# Designing a minibinder against glutathione-dependent peroxiredoxin

The target, glutathione-dependent peroxiredoxin: MEGKKCSSVVLKTRKIGKWVDVSTDDIFKGKKVILFSLPGAFTPVCSEKQLPGFEENYDKLLGLGINEVYCISVNDGFVMNAWADQQNLRKVKVLPDGNADFTRSMGMLVDKKHVGFGQRSWRYCAIINDGVVEKWWQEDGMNNDGSDPDPYDQTTPENCIEYLSKK

The starting minibinder: QLSEAELERLRRMFARFTDDEQFDIEYEARDRLRARGITGYALQMQHDAVIAEVVQERLGEPL

In silico complex, binder last:
Amino acid sequence: MEGKKCSSVVLKTRKIGKWVDVSTDDIFKGKKVILFSLPGAFTPVCSEKQLPGFEENYDKLLGLGINEVYCISVNDGFVMNAWADQQNLRKVKVLPDGNADFTRSMGMLVDKKHVGFGQRSWRYCAIINDGVVEKWWQEDGMNNDGSDPDPYDQTTPENCIEYLSKK
Amino acid sequence: QLSEAELERLRRMFARFTDDEQFDIEYEARDRLRARGITGYALQMQHDAVIAEVVQERLGEPL
Repeated sequence: MEGKKCSSVVLKTRKIGKWVDVSTDDIFKGKKVILFSLPGAFTPVCSEKQLPGFEENYDKLLGLGINEVYCISVNDGFVMNAWADQQNLRKVKVLPDGNADFTRSMGMLVDKKHVGFGQRSWRYCAIINDGVVEKWWQEDGMNNDGSDPDPYDQTTPENCIEYLSKK
Repeated sequence: QLSEAELERLRRMFARFTDDEQFDIEYEARDRLRARGITGYALQMQHDAVIAEVVQERLGEPL
């Protein structure tokens, strides 16, 4: 993954009663960002650990040279907006990849039919510098057969801080 | 509830703010609704109307 140029895809976002297109090129251009992805909005590990962890560490990450922190998930804009509201996000911004185009382009699309999710993202976290992956973390044991315990060990804000602190 | 014409005007006024300001306006609107005891789905249904309140205040302009 490191050294990969992220694909240009259009995300369908929902703002003020309308669908608004957001290009991933515009999200990444001229910026050093953290992008983390997870199996779904409202799910326990995502809602209780990963997203709150990045929200709490947002200012520290920006102090280490990060321009923005994004949470992407294979969920539509209605779901992502509702989740951001429920999480009371002030800092981390959510990205709805409801068509899974970005997740597929990163090779992280997995079948989670065993819990009724359909196609979702494997859990990953990346530092992306001007659209190029600088550092990549993903959880171990990526599969399509439902044998995973939904691990959360590698894709943490603490690992990002450790990496960024070493320069 | 905002009319379709009011929503269209709100969208144009909202677009005058930077991405960071837009995010802050959305948060302010949510915070006001919570202070009124409105949460969950009811909050989502009213969020755009309160965004309009914040936008009008910050620009000093009506819809």

All structures and binding outcomes here were computed, and none was measured.

## Step 1: Positions 27, 44 and 48

The binder received three mutations: Y to N at position 27, Q to F at position 44 and D to N at position 48. On the target, Y27 had rested against L89 and R90, Q44 against A82, and D48 against I16.

Our model suggested that the trio hardly affected recognition, so the starting design remained the reference, the best design so far. N27 hydrogen-bonded to the target's R90 backbone, F44 made only glancing contact, and N48 stayed against I16. New salt bridges, from binder E8 and D31 to target K18 and R90 respectively, may have offset any losses.

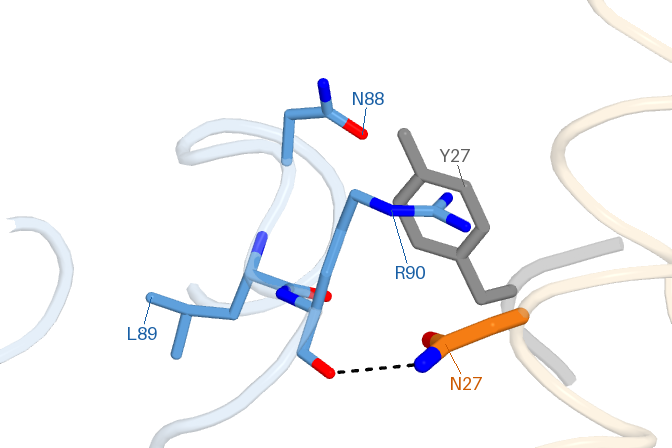
Y to N at position 27 near target N88, L89 and R90, with the old side chain gray, the new one orange and target residues blue. Throughout, dashed lines are the polar contacts of just the one model drawn; only those that persist from model to model count as bonds in the text.

## Step 2: Position 19

Next came D to E at position 19, a helix 2 site without a stable partner. Predicted binding held steady, and the mutation was set aside. The longer glutamate formed a salt bridge with the target's K31 and a hydrogen bond with its Y70, to no evident benefit.

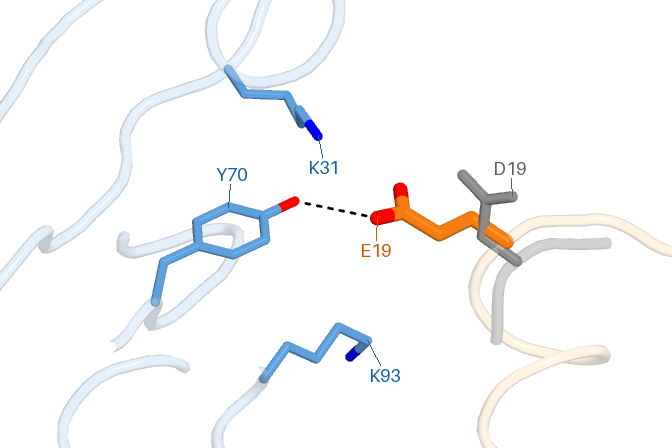
D to E at position 19, with target K31, Y70 and K93.

## Step 3: Position 31

D to Q at position 31 changed another helix 2 residue with no lasting target contact. All told, the variant was predicted to bind more strongly, and it became the reference. Q31 hydrogen-bonded to the target's N88, probably helped by glutamine's extra reach.

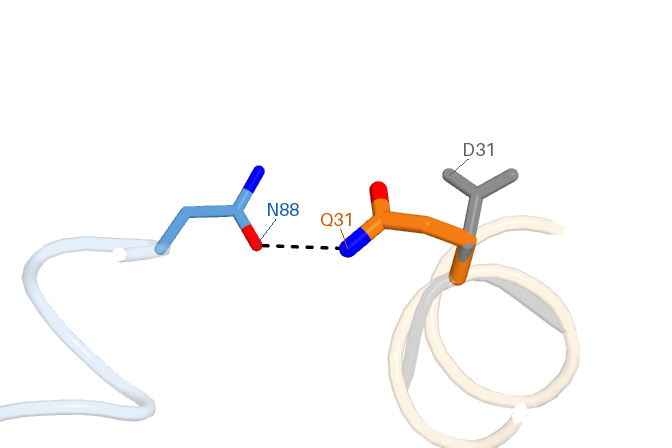
D to Q at position 31, beside target N88.

## Step 4: Position 23

F to Q at position 23 removed a helix 2 ring that lay against the target's R90, K91 and K93. The computed affinity exceeded that of the reference, and the mutation was kept.

Q23 still touched R90 and K93 and added a hydrogen bond to the target's V92 backbone. A neutral amide plausibly suited this charged patch, with its accessible backbone, better than a hydrophobic ring.

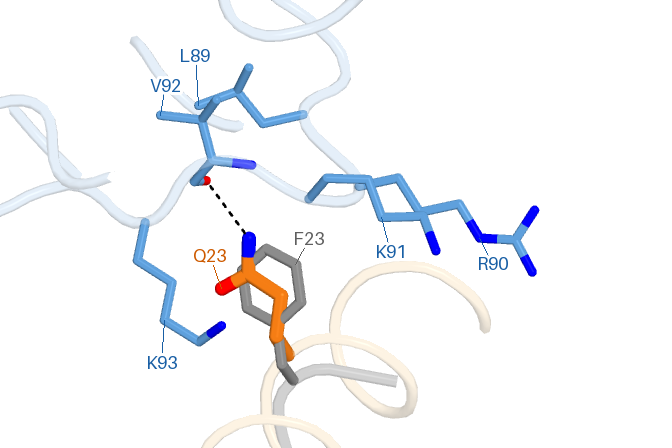
F to Q at position 23, with target residues L89 through K93.

## Step 5: Position 44

Q to R at position 44, in helix 3, replaced a contact with the target's A82. The model indicated little effect on recognition, so the reference stood. R44 formed a salt bridge with target D85, but binder R34 came away from target N88, perhaps cancelling the gain.

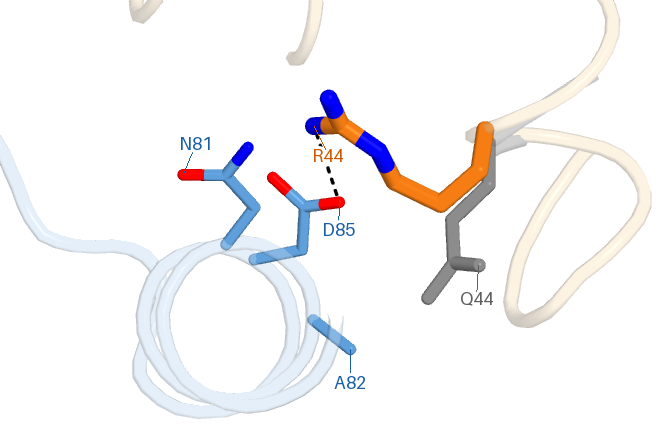
Q to R at position 44, with target N81, A82 and D85.

## Step 6: Position 27

Y to E at position 27 put an acid where the ring had covered the target's L89 and R90. Binding dropped sharply, per the model, and Y27 stayed. The variant could not be placed reliably on the target, so its contacts offered no explanation.

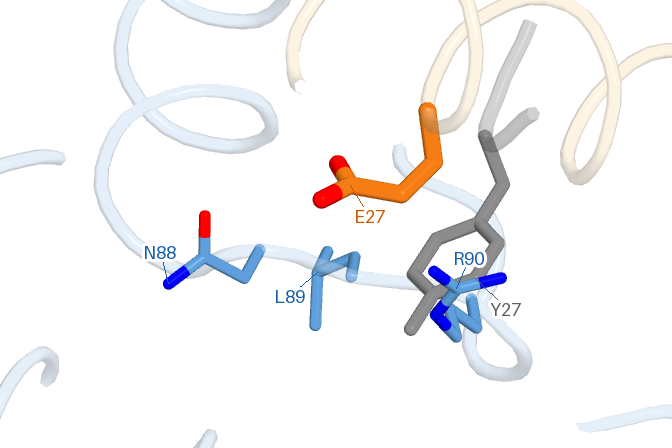
Y to E at position 27, with target N88, L89 and R90.

## Step 7: Position 11

R to A at position 11 trimmed a helix 1 residue that touched the target's I16 and K18 and hydrogen-bonded to the I16 backbone. The variant was predicted to bind more weakly and was dropped. A11 kept only the packing against I16. Arginine's hydrogen bond and reach apparently outweighed any repulsion from K18.

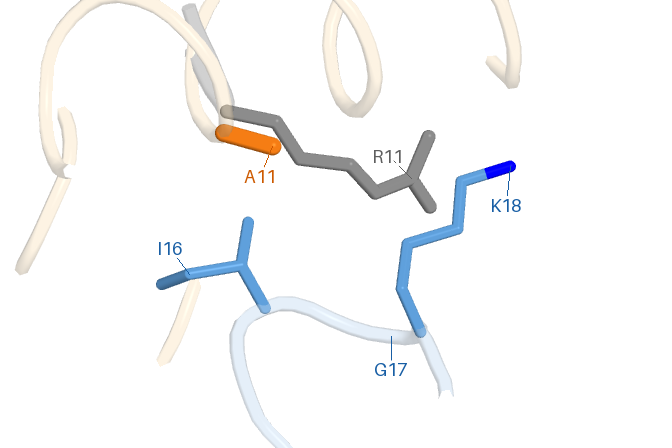
R to A at position 11, with target I16, G17 and K18.

## Step 8: Position 24

D to P at position 24 replaced a salt-bridge partner of the target's R90. The modelled affinity trailed that of the reference, which was retained. Proline made no lasting target contact and, lacking a backbone NH, may also have strained helix 2.

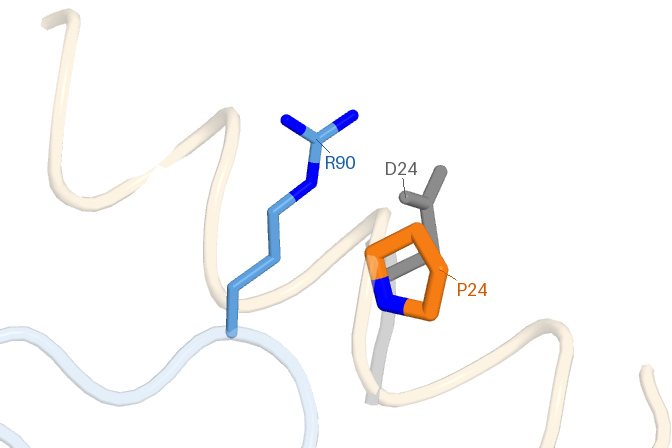
D to P at position 24, beside target R90.

## Step 9: Position 20

D to E at position 20 lengthened a helix 2 acid that paired with the target's K93, close to its E68. Our model suggested that this hindered recognition, so D20 stayed. E20 found no steady partner despite having the same charge, which suggests that the salt bridge depended on aspartate's geometry.

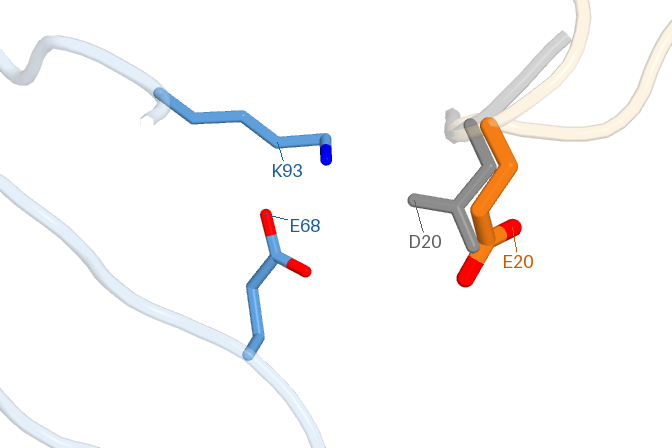
D to E at position 20, with target E68 and K93.

## Step 10: Positions 14, 23 and 30

This step combined F to Y at position 14, Q to L at position 23 and R to Q at position 30. On the target, F14 had touched I16 from helix 1, and Q23 had bonded to the V92 backbone. R30, in helix 2, had a salt bridge to D85 and hydrogen bonds to N88 and the L89 backbone.

Predicted binding fell steeply, and all three were discarded. Y14 still touched I16, L23 packed along target L89 to K91 and K93 without the backbone bond, and Q30 merely leaned on D85. The lost polar contacts were a likely cause, though no single mutation could be blamed.

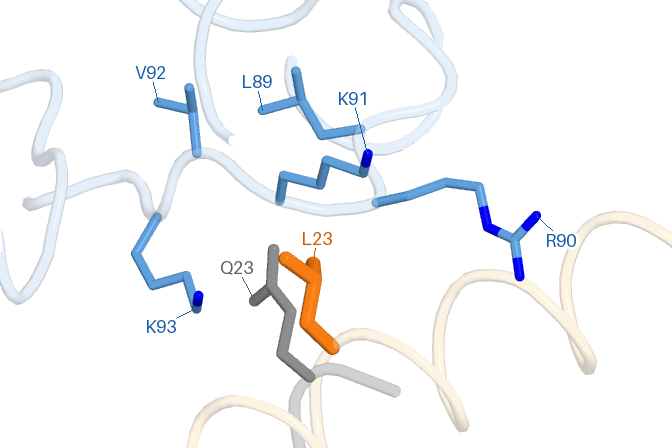
Q to L at position 23, with target residues L89 through K93.

## Step 11: Position 27

Y to H at position 27 shrank the ring lying on the target's L89 and R90. Overall, the variant bound far more weakly in the model and was not kept. H27 touched target N88 and R90 but missed L89, hinting that tyrosine's larger nonpolar face mattered.

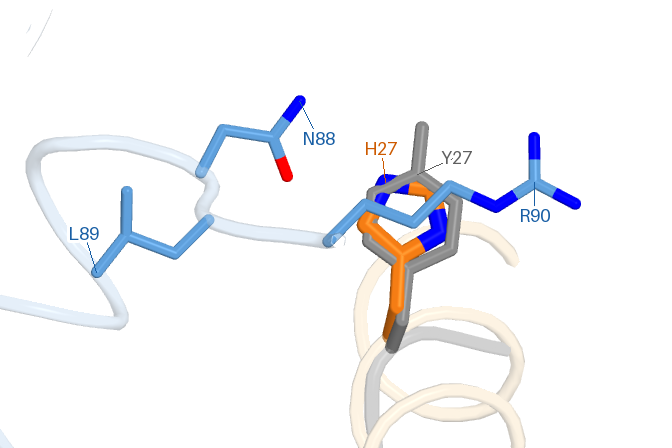
Y to H at position 27, with target N88, L89 and R90.

## Step 12: Position 27

Y to N at position 27, this time alone, again removed the ring from the target's L89 and R90. The expected affinity fell far short of the reference's, and tyrosine remained.

N27 bonded to the R90 backbone but lost L89, while binder D24 lost its salt bridge to R90. Step 1 had tolerated this mutation in a different sequence, possibly because D31, since replaced, could pair with R90.

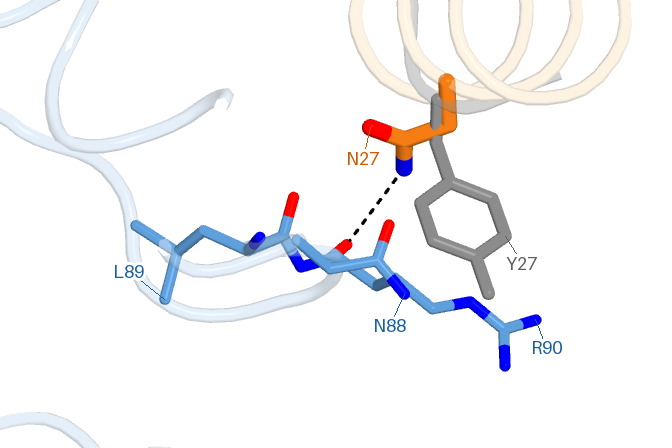
Y to N at position 27, with target N88, L89 and R90.

## Step 13: Position 48

D to W at position 48 enlarged a helix 3 residue resting on the target's I16. The model pointed to poorer recognition, so D48 stayed. W48 touched target I16 and G17, but binder Q44 left target A82. The bulky ring may have nudged helix 3 out of place.

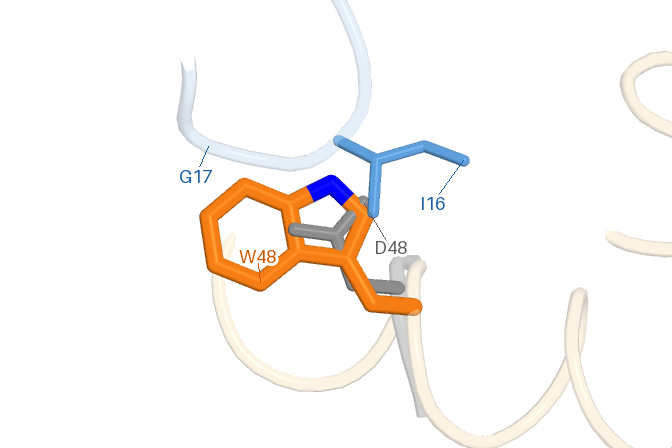
D to W at position 48, with target I16 and G17.

## Step 14: Position 30

R to Y at position 30 replaced the arginine linking the target's D85, N88 and L89 backbone. Computed binding dropped heavily, and the reference stood. Y30 touched D85 and bonded to its backbone, but the salt bridge and both original hydrogen bonds vanished. Tyrosine probably could not replace arginine's charge and multiple donors.

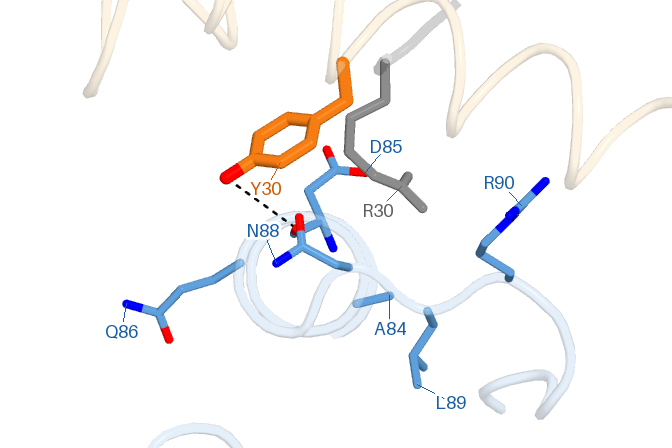
R to Y at position 30, with target residues including D85, N88 and L89.

## Step 15: Positions 31, 34 and 44

Q to S at position 31 came with R to E at position 34 and Q to I at position 44. Q31 and R34, both in helix 2, had contacted the target's N88, and Q44 its A82.

The variant was predicted to bind much more weakly and was discarded. None of the new residues held a target contact, and binder R30 lost its bond to the target's L89 backbone. These losses probably added up, but their shares could not be separated.

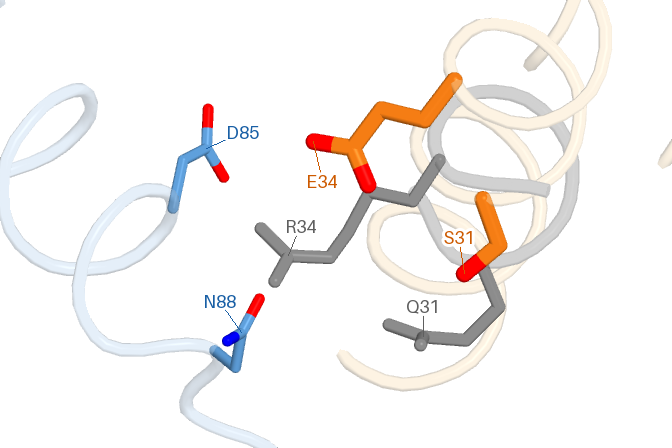
R to E at position 34 and Q to S at position 31, with target D85 and N88.

## Step 16: Position 8

E to D at position 8 shortened a helix 1 acid paired with the target's K18. The predicted affinity roughly equalled that of the reference, so E8 stayed. D8 only grazed K18, suggesting that this salt bridge contributed little.

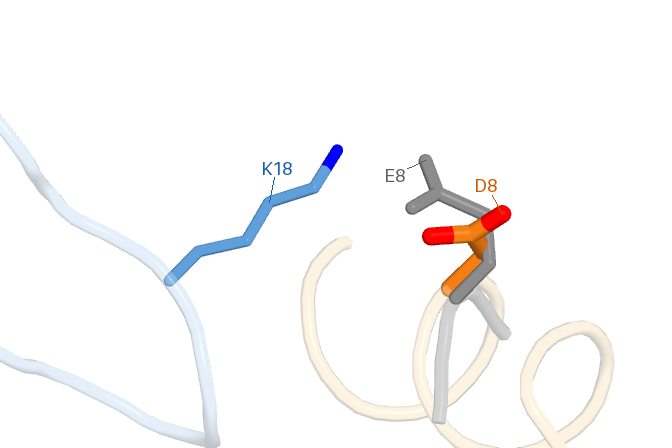
E to D at position 8, beside target K18.

## Step 17: Position 23

Q to R at position 23 replaced the amide that touched the target's R90 and K93 and bonded to its V92 backbone. Our model suggested that recognition suffered, and Q23 was retained.

R23 gained a salt bridge to target E68 and hydrogen bonds to target Y58 and the K91 backbone. Losing the V92 bond and placing a positive charge beside K93 may have cost more.

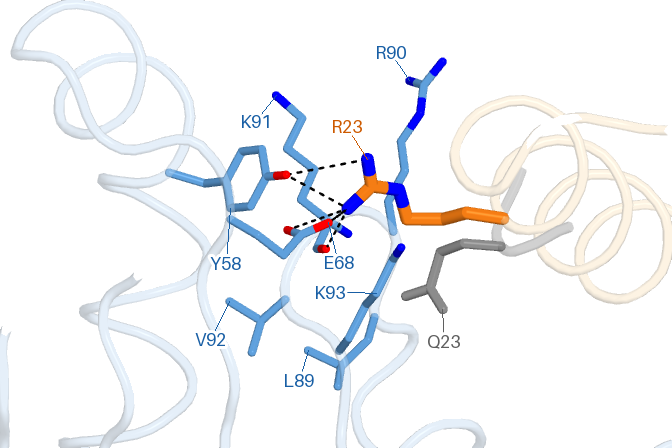
Q to R at position 23, with target Y58, E68 and L89 through K93.

## Step 18: Positions 19, 24 and 44

D to E at position 19 was joined by D to E at position 24 and Q to R at position 44. On the target, D19 had just brushed K93, D24 had paired with R90, and Q44 had touched A82. Binding rose, per the model, and this became the reference.

E19 engaged target K31, Y70 and K93, despite the nearby negative charge of E68. E24 kept the R90 salt bridge, while R44 paired with target D85 and touched N81. E19 and R44 had each been neutral alone (E19 in the starting design) and E24 was never tried alone, so the credit belonged to the set.

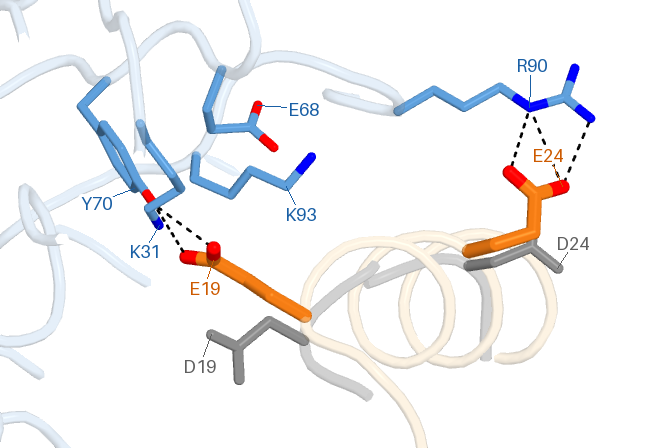
D to E at positions 19 and 24, with target K31, E68, Y70, R90 and K93.

## Step 19: Position 13

M to R at position 13 altered a helix 1 residue with no persistent target contact. The variant bound about as well in the model, leaving the reference unchanged. R13 found no partner either, which likely explained the result.

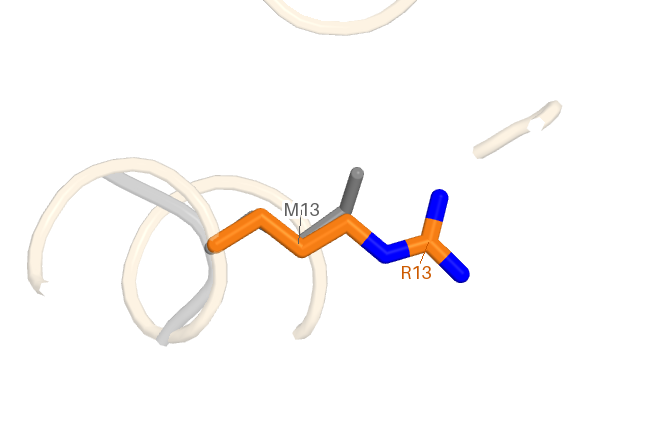
M to R at position 13, with no target residue close enough to draw.

## What this target wants from a binder

The best design came from step 18 and was predicted to bind far better than the start. It carried D to E at positions 19 and 24, F to Q at position 23, D to Q at position 31 and Q to R at position 44.

Its sequence: QLSEAELERLRRMFARFTEDEQQEIEYEARQRLRARGITGYALRMQHDAVIAEVVQERLGEPL

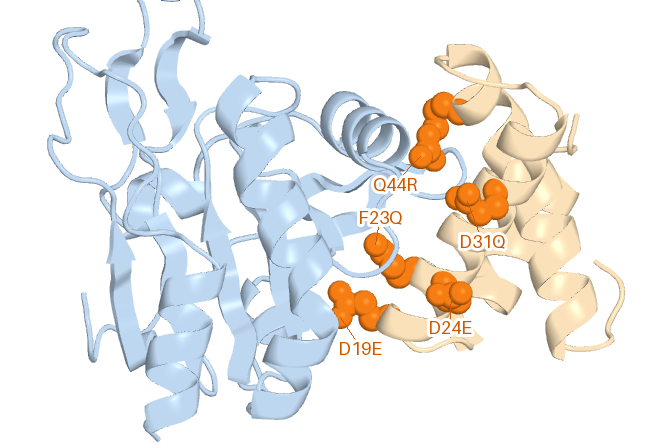
The final complex, with the target pale blue, the binder pale orange and side chains that differ from the start as orange spheres.

The predictions favor an interface carried by binder helix 2. Its anchors are a tyrosine at 27, lying on the target's L89 and R90, and an arginine at 30, tying together the target's D85, N88 and L89 backbone. Around them, glutamines at 23 and 31 supply hydrogen bonds to the target's V92 backbone and N88.

They also favor acids facing the target's basic residues: a short aspartate at 20 for K93, and an acid at 24 for R90. Glutamates at 19 and 24 with arginine at 44 are favored as a group. Binder L10, R11, F14 and D48 surround the target's I16, with R11 also holding its backbone.

The predictions argue against smaller polar residues at 27, losing arginine at 11 or 30, phenylalanine or arginine at 23, glutamate at 20, proline at 24 and tryptophan at 48. An extra salt bridge alone was often not enough to improve predicted binding.